The target is an HD domain-containing protein: MKLLDAYKLAATLHAGQVDKGGRPYIEHLSRVFIRVLEQGGERDQQIAALLHDAIEDGHTTEDSLLELGVPRTAVELIAVLTRREGQSYSDYIRGVLARDRAALVKRCDLADNLDEERLNVLAPQVSQRLKAKYGGALSILDGLVQDAA

The starting design is a 93-residue minibinder: DDDRRRERAPRKIARTLLQFVRNVIGEDDESVDFLAILILIARARFIKYRRRLRKSGGPEEEIRAFDRTQRAVDRIFDYVEDLRRERRRRRRR

Co-folded model of the target and the binder:
């Protein structure tokens, strides 16, 4: 699958979806993709950046992504990046941390979610909750290397 | 090392965008529209990198290199916008 095909697929699967600020969801996915490029992410990490919410938001499945030609290594990353039913957010983030290649993508996702321009258009109480949630998650991803020492 | 990655990131982004443009020739109107969105987002990120370099007192040659890369991205954007306008004219038949 070419990278442009993955971008088109992400745009199609999320068509009509908006973020909490009312912007088209493809804009979030595009910013995460650019951040993964900036961090030297490999092709499967770039594809995972574009599709990381496609399963969680109920637009597709792992098997459907494989059938559409998404590389198996990218589908595996997307699966790790998908919070499972009943999984606590903290356990989800720790599971992502255990897989460095998925953690790179998740750090880029959290960085976009913590973008002040995105947060400033939300109600202050909502913005504060999201800052705490996403900031906490990013601290776990960045800090657990020290704890493992 | 992180500074080296950040200095090279705009060139990597511009190269990726150029590859997308080459692959979109002959594609549908939606592909051109999605590429335009991606280019705008990349430009915004590149502007932030340049601003940070200037604040840190980066060497004049590094600032000029960012400016050359920014102009290349602007030319890519202009080309994609011309493609979008041309496709709209064809649909008016």
């Amino acid at each position: 699958m070419k990278l442009l095909d993955a971008y088109k697929l992400a745009a199609t699967l999320h068509a009509g979806q908006v973020d909490k600020g009312g912007r088209p969801y493809i804009e979030h996915l595009s910013r995460v993709f650019i951040r993964v490029l900036e961090q030297g992410g490999e092709r499967d990490q770039q594809i995972a950046a574009l599709l990381h919410d496609a399963i969680e938001d109920g637009h597709t499945t792992e098997d459907s992504l494989l059938e559409l030609g998404v590389p198996r290594t990218a589908v595996e990353l997307i699966a790790v990046l998908t919070r499972r039913e009943g999984q606590s957010y903290s356990d989800y983030i720790r599971g992502v941390l255990a897989r460095d290649r998925a953690a790179l993508v998740k750090r880029c996702d959290l960085a976009d979610n913590l973008d002040e321009e995105r947060l400033n258009v939300l109600a202050p109480q909502v913005s504060q909750r999201l800052k705490a949630k996403y900031g906490g998650a990013l601290s776990i991803l960045d800090g657990l290397v020290q704890d493992a020492a | 090392d992180d500074d080296r990655r950040r200095e090279r990131a705009p060139r990597k982004i511009a190269r990726t965008l150029l590859q997308f443009v080459r692959n979109v020739i002959g594609e549908d109107d939606e592909s051109v529209d999605f590429l335009a969105i991606l280019i705008l987002i990349a430009r915004a990120r590149f502007i932030k990198y340049r601003r940070r370099l200037r604040k840190s007192g980066g060497p004049e040659e590094e600032i000029r290199a960012f400016d050359r890369t920014q102009r290349a991205v602007d030319r890519i954007f202009d080309y994609v916008e011309d493609l979008r306008r041309e496709r709209r004219r064809r649909r008016r038949r």

Every structure and binding effect described here is computed, not measured.

## Trial 1: Thr16 and Phe20

The binder's first helix takes Thr16 to Ile and Phe20 to Ala. Thr16 rests on target Phe33 and Leu37, and Phe20 on target Leu3, Leu4 and Phe33. The pair is predicted to be strongly deleterious, with no reliable binding pose. Losing a large ring from a hydrophobic patch is the likeliest cause.

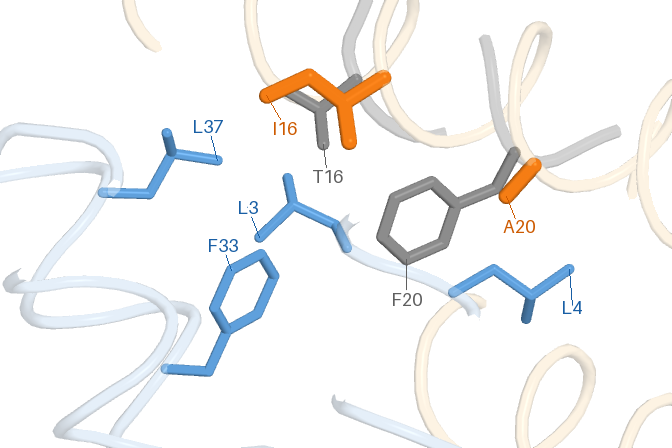
Phe20 to Ala and Thr16 to Ile (old side chains gray, new orange) beside target Leu3, Leu4, Phe33 and Leu37 (blue). Dashes in these pictures mark polar contacts in a single prediction; some don't hold up in repeat predictions, and the text doesn't count them.

## Trial 2: Ala9, Lys12 and Thr16

The binder mutations are Ala9 to His, Lys12 to Glu and Thr16 to Leu. Ala9 touches target Glu38, Lys12 grazes target Leu37 and Gly40, and Thr16 meets target Phe33 and Leu37. The variant scores below its parent, the starting design. His9 and Glu12 find no lasting partner, and Leu16 keeps only Leu37, suggesting a less snugly seated helix.

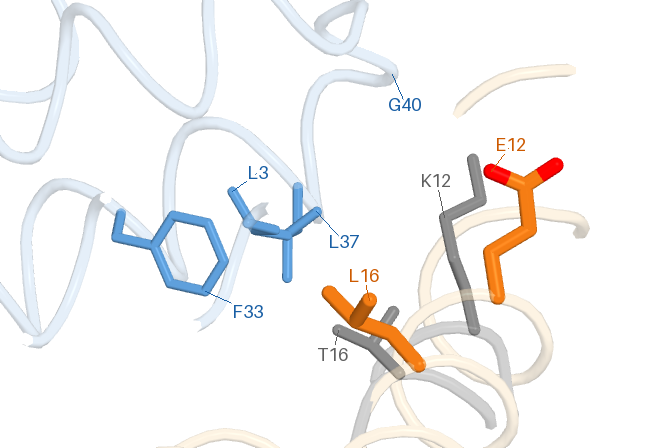
Thr16 to Leu and Lys12 to Glu near target Phe33, Leu37 and Gly40.

## Trial 3: Leu38 and Ile41

Leu38 to Thr and Ile41 to Asn alter the binder's second helix. Leu38 nestles among target Tyr7, Ser30, Phe33 and Ile34, while Ile41 lies against target Glu27, Ser30 and Arg31. The modelled interaction gets much weaker, and the binder's placement becomes uncertain. Polar replacements probably cover this surface poorly.

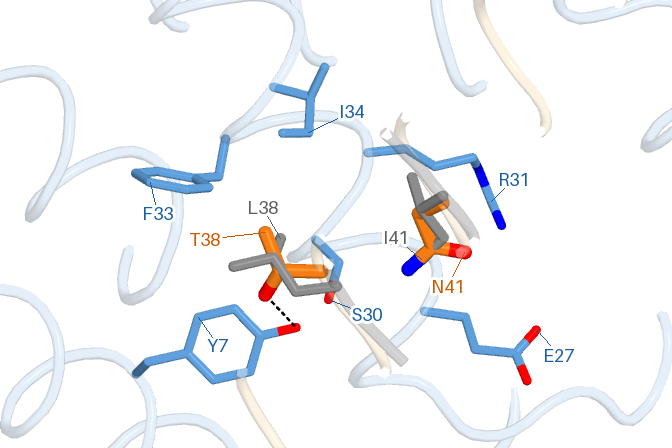
Leu38 to Thr and Ile41 to Asn with target Tyr7, Glu27, Ser30 and Ile34.

## Trial 4: Thr16, Glu27 and Arg45

The binder receives Thr16 to Ser, Glu27 to His and Arg45 to Ser. Thr16 touches target Phe33 and Leu37, and binder Glu27 pairs with target Lys8. Arg45 lies along target Ile34 and Arg35 and forms a salt bridge with target Glu38. This variant scores far below the parent and has no dependable pose, plausibly because both charge pairs are removed.

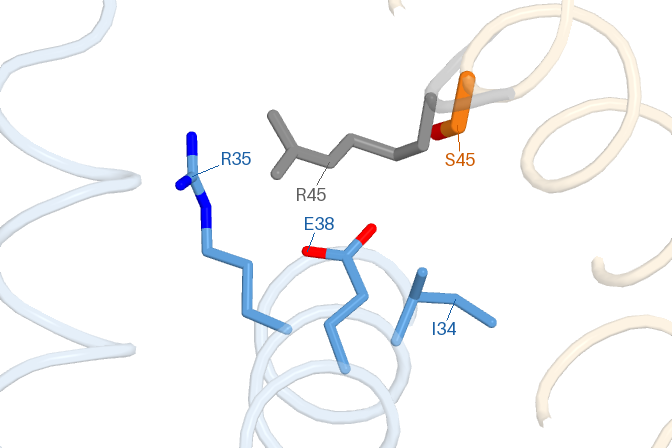
Arg45 to Ser, laid onto the parent's pose, with target Ile34, Arg35 and Glu38.

## Trial 5: Arg6 and Leu38

Arg6 to Leu changes a binder residue with no stable contact, and Leu38 to Ile changes the one amid target Tyr7, Ser30, Phe33 and Ile34. The combination is predicted to be beneficial and becomes the parent. Ile38 keeps the same neighbours, Leu6 brushes target Glu38, and binder Arg5 reaches target Gln39. The added edge contacts may help, though neither mutation is isolated.

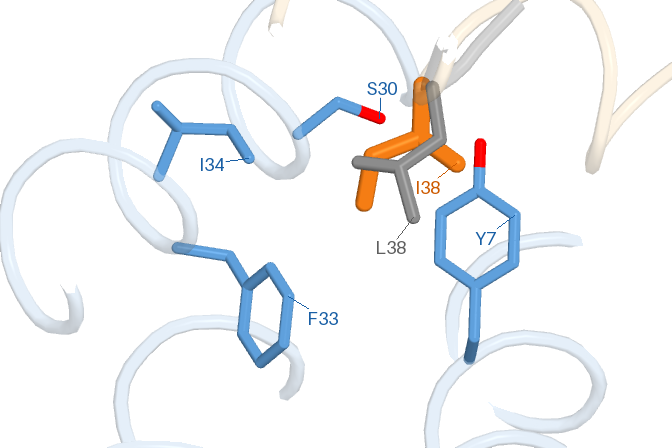
Leu38 to Ile among target Tyr7, Ser30, Phe33 and Ile34.

## Trial 6: Thr16, Glu30 and Ile38

Next come binder Thr16 to Ile, Glu30 to Pro and Ile38 to Leu. Thr16 touches target Phe33 and Leu37, Glu30 has no regular partner, and Ile38 sits by target Tyr7 and Ile34. The modelled interaction gets stronger, and all three carry forward. Ile16 touches Leu37, Leu38 retains its site's contacts, and binder Asp29 takes over the salt bridge to target Lys8. Proline may steady the start of the second helix, but credit cannot be assigned.

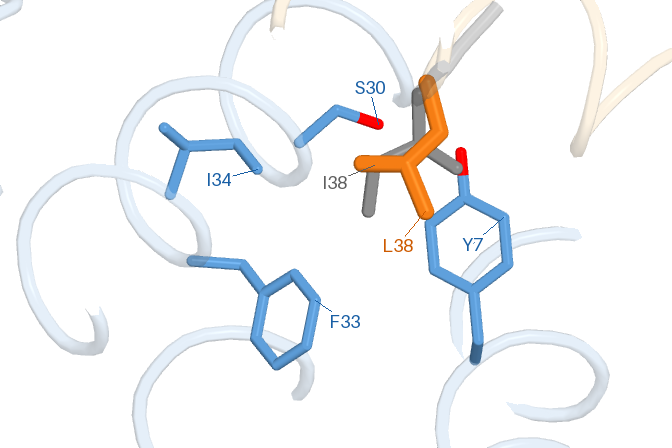
Ile38 to Leu among target Tyr7, Ser30, Phe33 and Ile34.

## Trial 7: Phe20, Ile41 and Arg45

Binder Phe20 to Glu, Ile41 to Gln and Arg45 to Asp replace side chains touching, respectively, target Leu3 and Leu4; Glu27, Ser30 and Arg31; and Ile34 and Glu38. The set is predicted to be severely deleterious, and no convincing complex forms. Glu20 would put charge against leucines, and Asp45 would probably repel target Glu38.

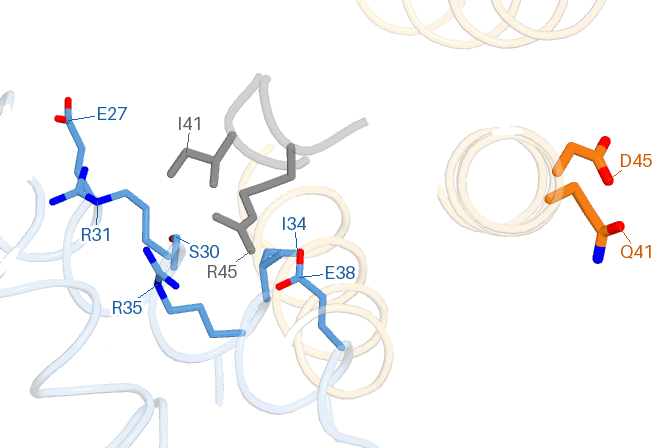
Ile41 to Gln and Arg45 to Asp, laid onto the parent's pose, near target Ser30, Arg31, Ile34 and Glu38.

## Trial 8: Asp1 and Ala9

The binder takes Asp1 to Met and Ala9 to Asn. Asp1 has no lasting contact, while Ala9 sits against target Glu38. The result scores below the parent. Asn9 hydrogen-bonds to the backbone of Glu38, but binder Arg45 leaves target Ile34. The new bond may not repay the disturbed packing.

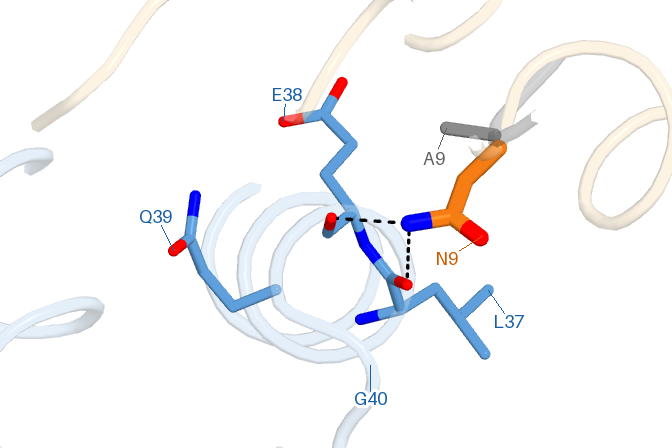
Ala9 to Asn beside target Leu37, Glu38, Gln39 and Gly40.

## Trial 9: Gln19, Phe34 and Ile41

The binder mutations are Gln19 to Glu, Phe34 to Gly and Ile41 to Ala. Gln19 has no stable partner, Phe34 covers target Tyr7 and Ala11, and Ile41 meets target Glu27, Ser30 and Arg31. The modelled interaction gets weaker. Gly34 keeps a backbone hydrogen bond to Tyr7 but loses the ring's packing, and Ala41 no longer reaches Glu27. Glycine may also loosen the helix.

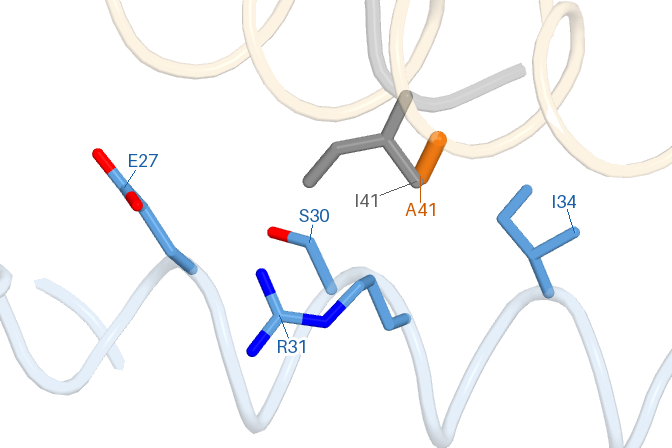
Ile41 to Ala with target Glu27, Ser30, Arg31 and Ile34.

## Trial 10: Ser31 and Leu35

Ser31 to Val and Leu35 to Phe enlarge binder residues touching target Lys8 and Tyr7, respectively. Together they are predicted to be deleterious. Val31 still meets Lys8, whose salt bridge shifts from binder Asp29 to binder Glu27, but Phe35 only skims Tyr7. The extra bulk seems to fit poorly.

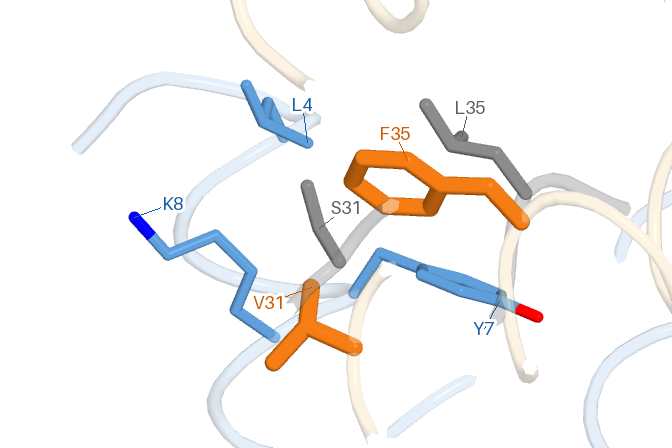
Leu35 to Phe and Ser31 to Val near target Leu4, Tyr7 and Lys8.

## Trial 11: Phe20, Phe34 and Ile37

The binder receives Phe20 to Val, Phe34 to Lys and Ile37 to Arg. Phe20 covers target Leu3 and Leu4, Phe34 target Tyr7 and Ala11, and Ile37 target Glu27. Scoring far below the parent, the variant cannot be placed reliably. Any attraction between Arg37 and target Glu27 apparently fails to offset losing both rings.

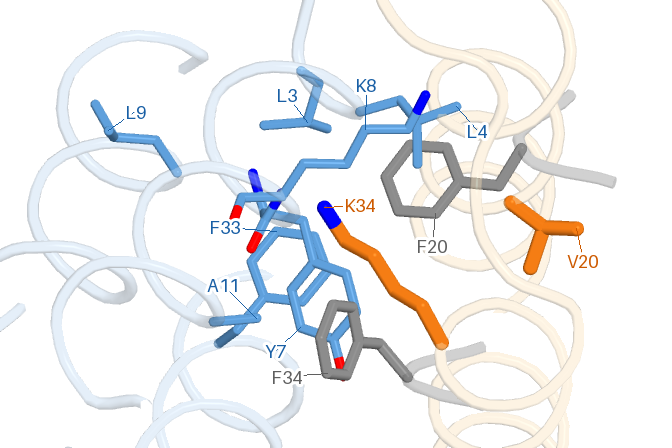
Phe34 to Lys and Phe20 to Val, laid onto the parent's pose, with target Leu3, Leu4, Tyr7 and Ala11.

## Trial 12: Ile16, Ser31 and Phe34

Binder Ile16 to Tyr, Ser31 to Leu and Phe34 to Ala change the residues resting on target Leu37, on Lys8, and on Tyr7 and Ala11. The modelled interaction gets far weaker. Tyr16 adds target Leu3 and Phe33, and Leu31 adds target Leu4. However, Ala34 loses Ala11 and binder Leu38 loses Phe33, so the gains may come at the expense of central packing.

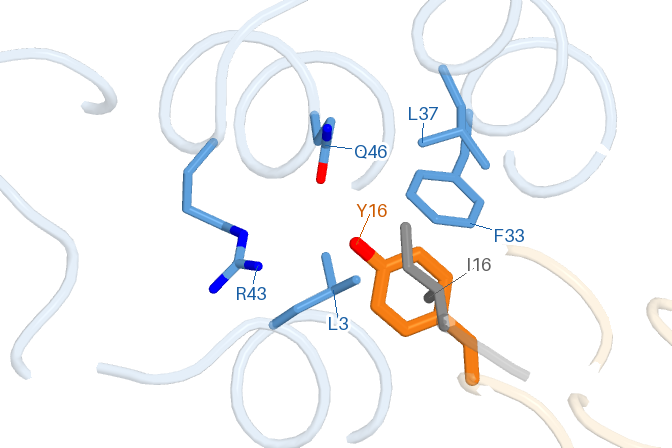
Ile16 to Tyr beside target Leu3, Phe33 and Leu37.

## Trial 13: Ala9 and Leu35

Ala9 to Asn and Leu35 to Phe are now combined, at the binder's contacts with target Glu38 and Tyr7. The pairing is predicted to be strongly deleterious and yields no trustworthy pose. Each has appeared in a lower-scoring variant, so their costs may add up.

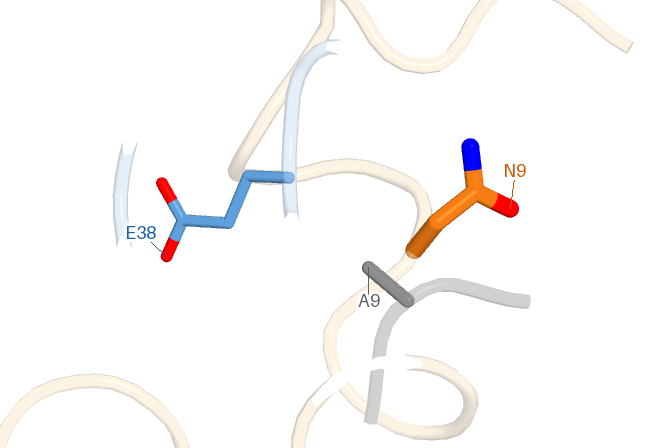
Ala9 to Asn, laid onto the parent's pose, beside target Glu38.

## Trial 14: Ala9 and Arg87

Binder Ala9 to Asn, next to target Glu38, comes with Arg87 to Gln, at a third-helix position without lasting target contact. This design scores far below the parent. Asn9 hydrogen-bonds to the backbone of target Leu37, while binder Ile13 and Arg45 both lose target Ile34. Asparagine may displace the first helix, though the contacts do not fully explain so large a drop.

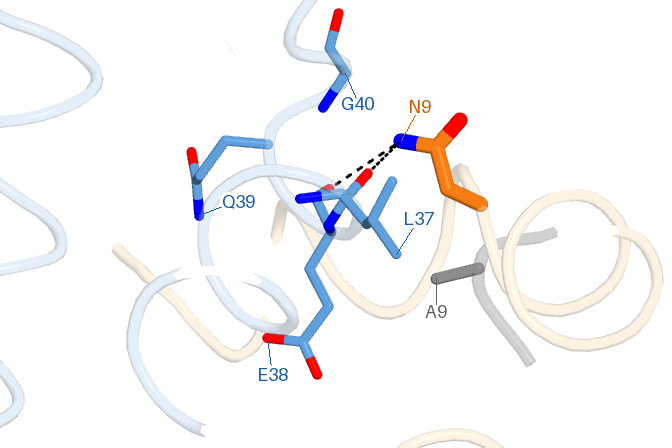
Ala9 to Asn with target Leu37, Glu38, Gln39 and Gly40.

## Trial 15: Leu38 and Arg45

The binder takes Leu38 to Lys and Arg45 to Tyr. Leu38 sits among target Tyr7, Ser30, Phe33 and Ile34, and Arg45 pairs with target Glu38. The modelled interaction gets much weaker, with no settled arrangement. Burying a charge and removing a salt bridge could both contribute.

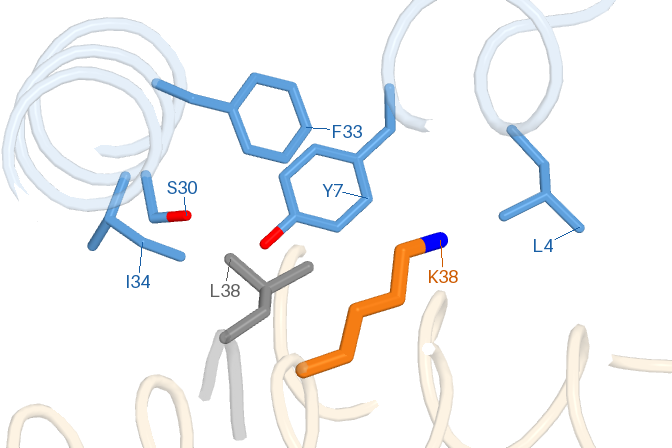
Leu38 to Lys, laid onto the parent's pose, among target Tyr7, Ser30, Phe33 and Ile34.

## Trial 16: Asp29 and Arg45

Asp29 to Asn and Arg45 to Met neutralize the binder's salt-bridge partners for target Lys8 and Glu38. The change is predicted to be highly deleterious and leaves the pose uncertain. Because both replacements roughly preserve shape, the lost charge is the likely explanation.

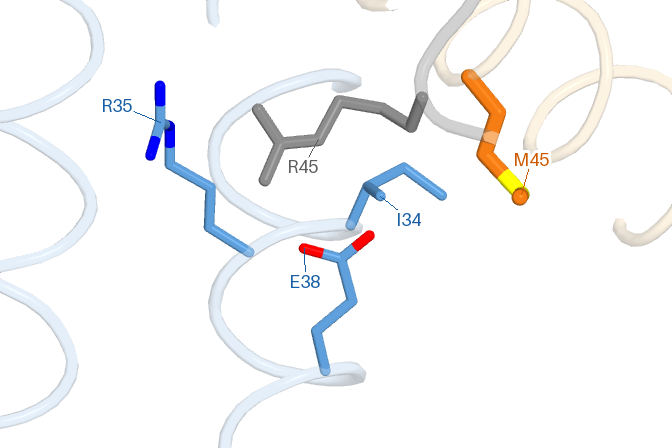
Arg45 to Met near target Ile34, Arg35 and Glu38.

## Trial 17: Gln19 and Ile41

The binder receives Gln19 to Glu and Ile41 to Ala. Gln19 has no stable partner, and Ile41 meets target Glu27, Ser30 and Arg31. The variant scores above the parent and replaces it. Glu19 stays unengaged, and Ala41 keeps Ser30 and Arg31. Binder Ala42 gains target Ile34 and binder Arg45 settles against target Glu38, although binder Lys48 nears the like-charged target Arg35. Alanine may let the helix sit closer. Trial 9 differs only by Phe34 to Gly, which isolates that mutation as costly.

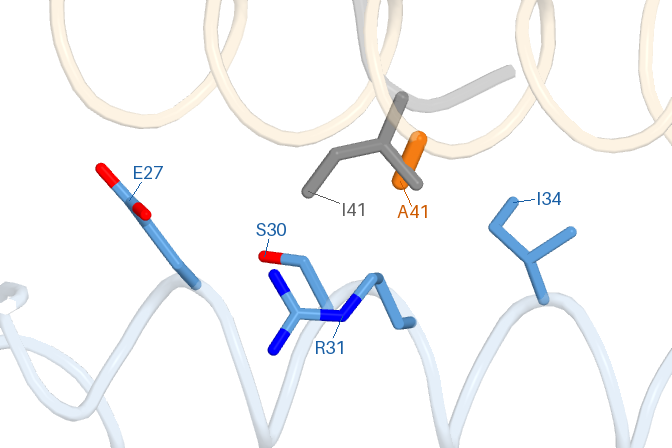
Ile41 to Ala beside target Glu27, Ser30, Arg31 and Ile34.

## Trial 18: Phe20 and Ala41

Binder Phe20 to Met and Ala41 to Lys change the contacts with target Leu3 and Leu4 and with target Ser30 and Arg31. The modelled interaction gets far weaker, and no clear pose emerges. Lysine probably crowds the site and repels Arg31, while methionine may not substitute for the ring.

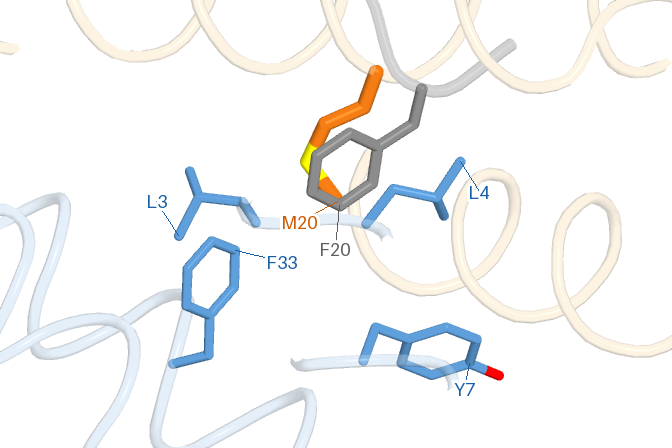
Phe20 to Met near target Leu3, Leu4, Tyr7 and Phe33.

## The resulting design

The best design, from trial 17, scores far above the start and has a confidently predicted interface. It carries Arg6 to Leu, Thr16 to Ile, Gln19 to Glu, Glu30 to Pro and Ile41 to Ala.

Its sequence: DDDRRLERAPRKIARILLEFVRNVIGEDDPSVDFLAILILAARARFIKYRRRLRKSGGPEEEIRAFDRTQRAVDRIFDYVEDLRRERRRRRRR

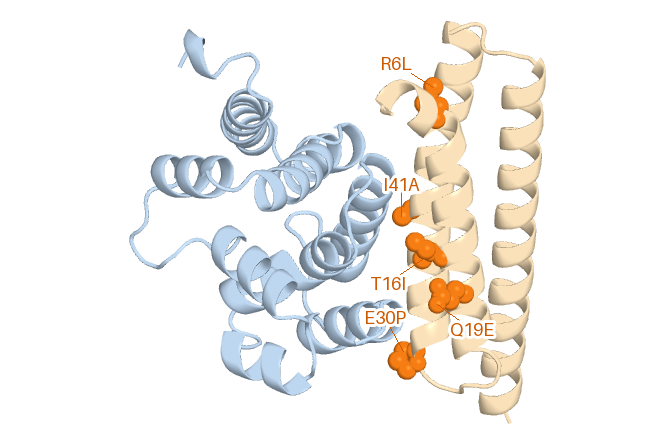
The whole complex, with the target pale blue, the binder pale orange and side chains that differ from the start as orange spheres.

## What this target wants

The predictions favor a hydrophobic face built from two binder helices. On the first, Ile13, Ile16 and Phe20 cover target Leu3, Leu4, Ile34 and Leu37. On the second, Phe34 lies over target Tyr7 and Ala11, and leucine or isoleucine at position 38 fits among target Tyr7, Ser30, Phe33 and Ile34. Phe34 has the most direct support, since the other preferences are inferred from combined mutations.

Around this face, the predictions favor alanine at binder positions 9 and 41, arginine at 45 to pair with target Glu38, and possibly an acidic loop residue near target Lys8, though that bridge is not among the best design's contacts. They disfavor removing either aromatic ring, placing polar or charged side chains at binder positions 38 and 41, and adding bulk at 9, 31 or 35, even where it creates a new contact.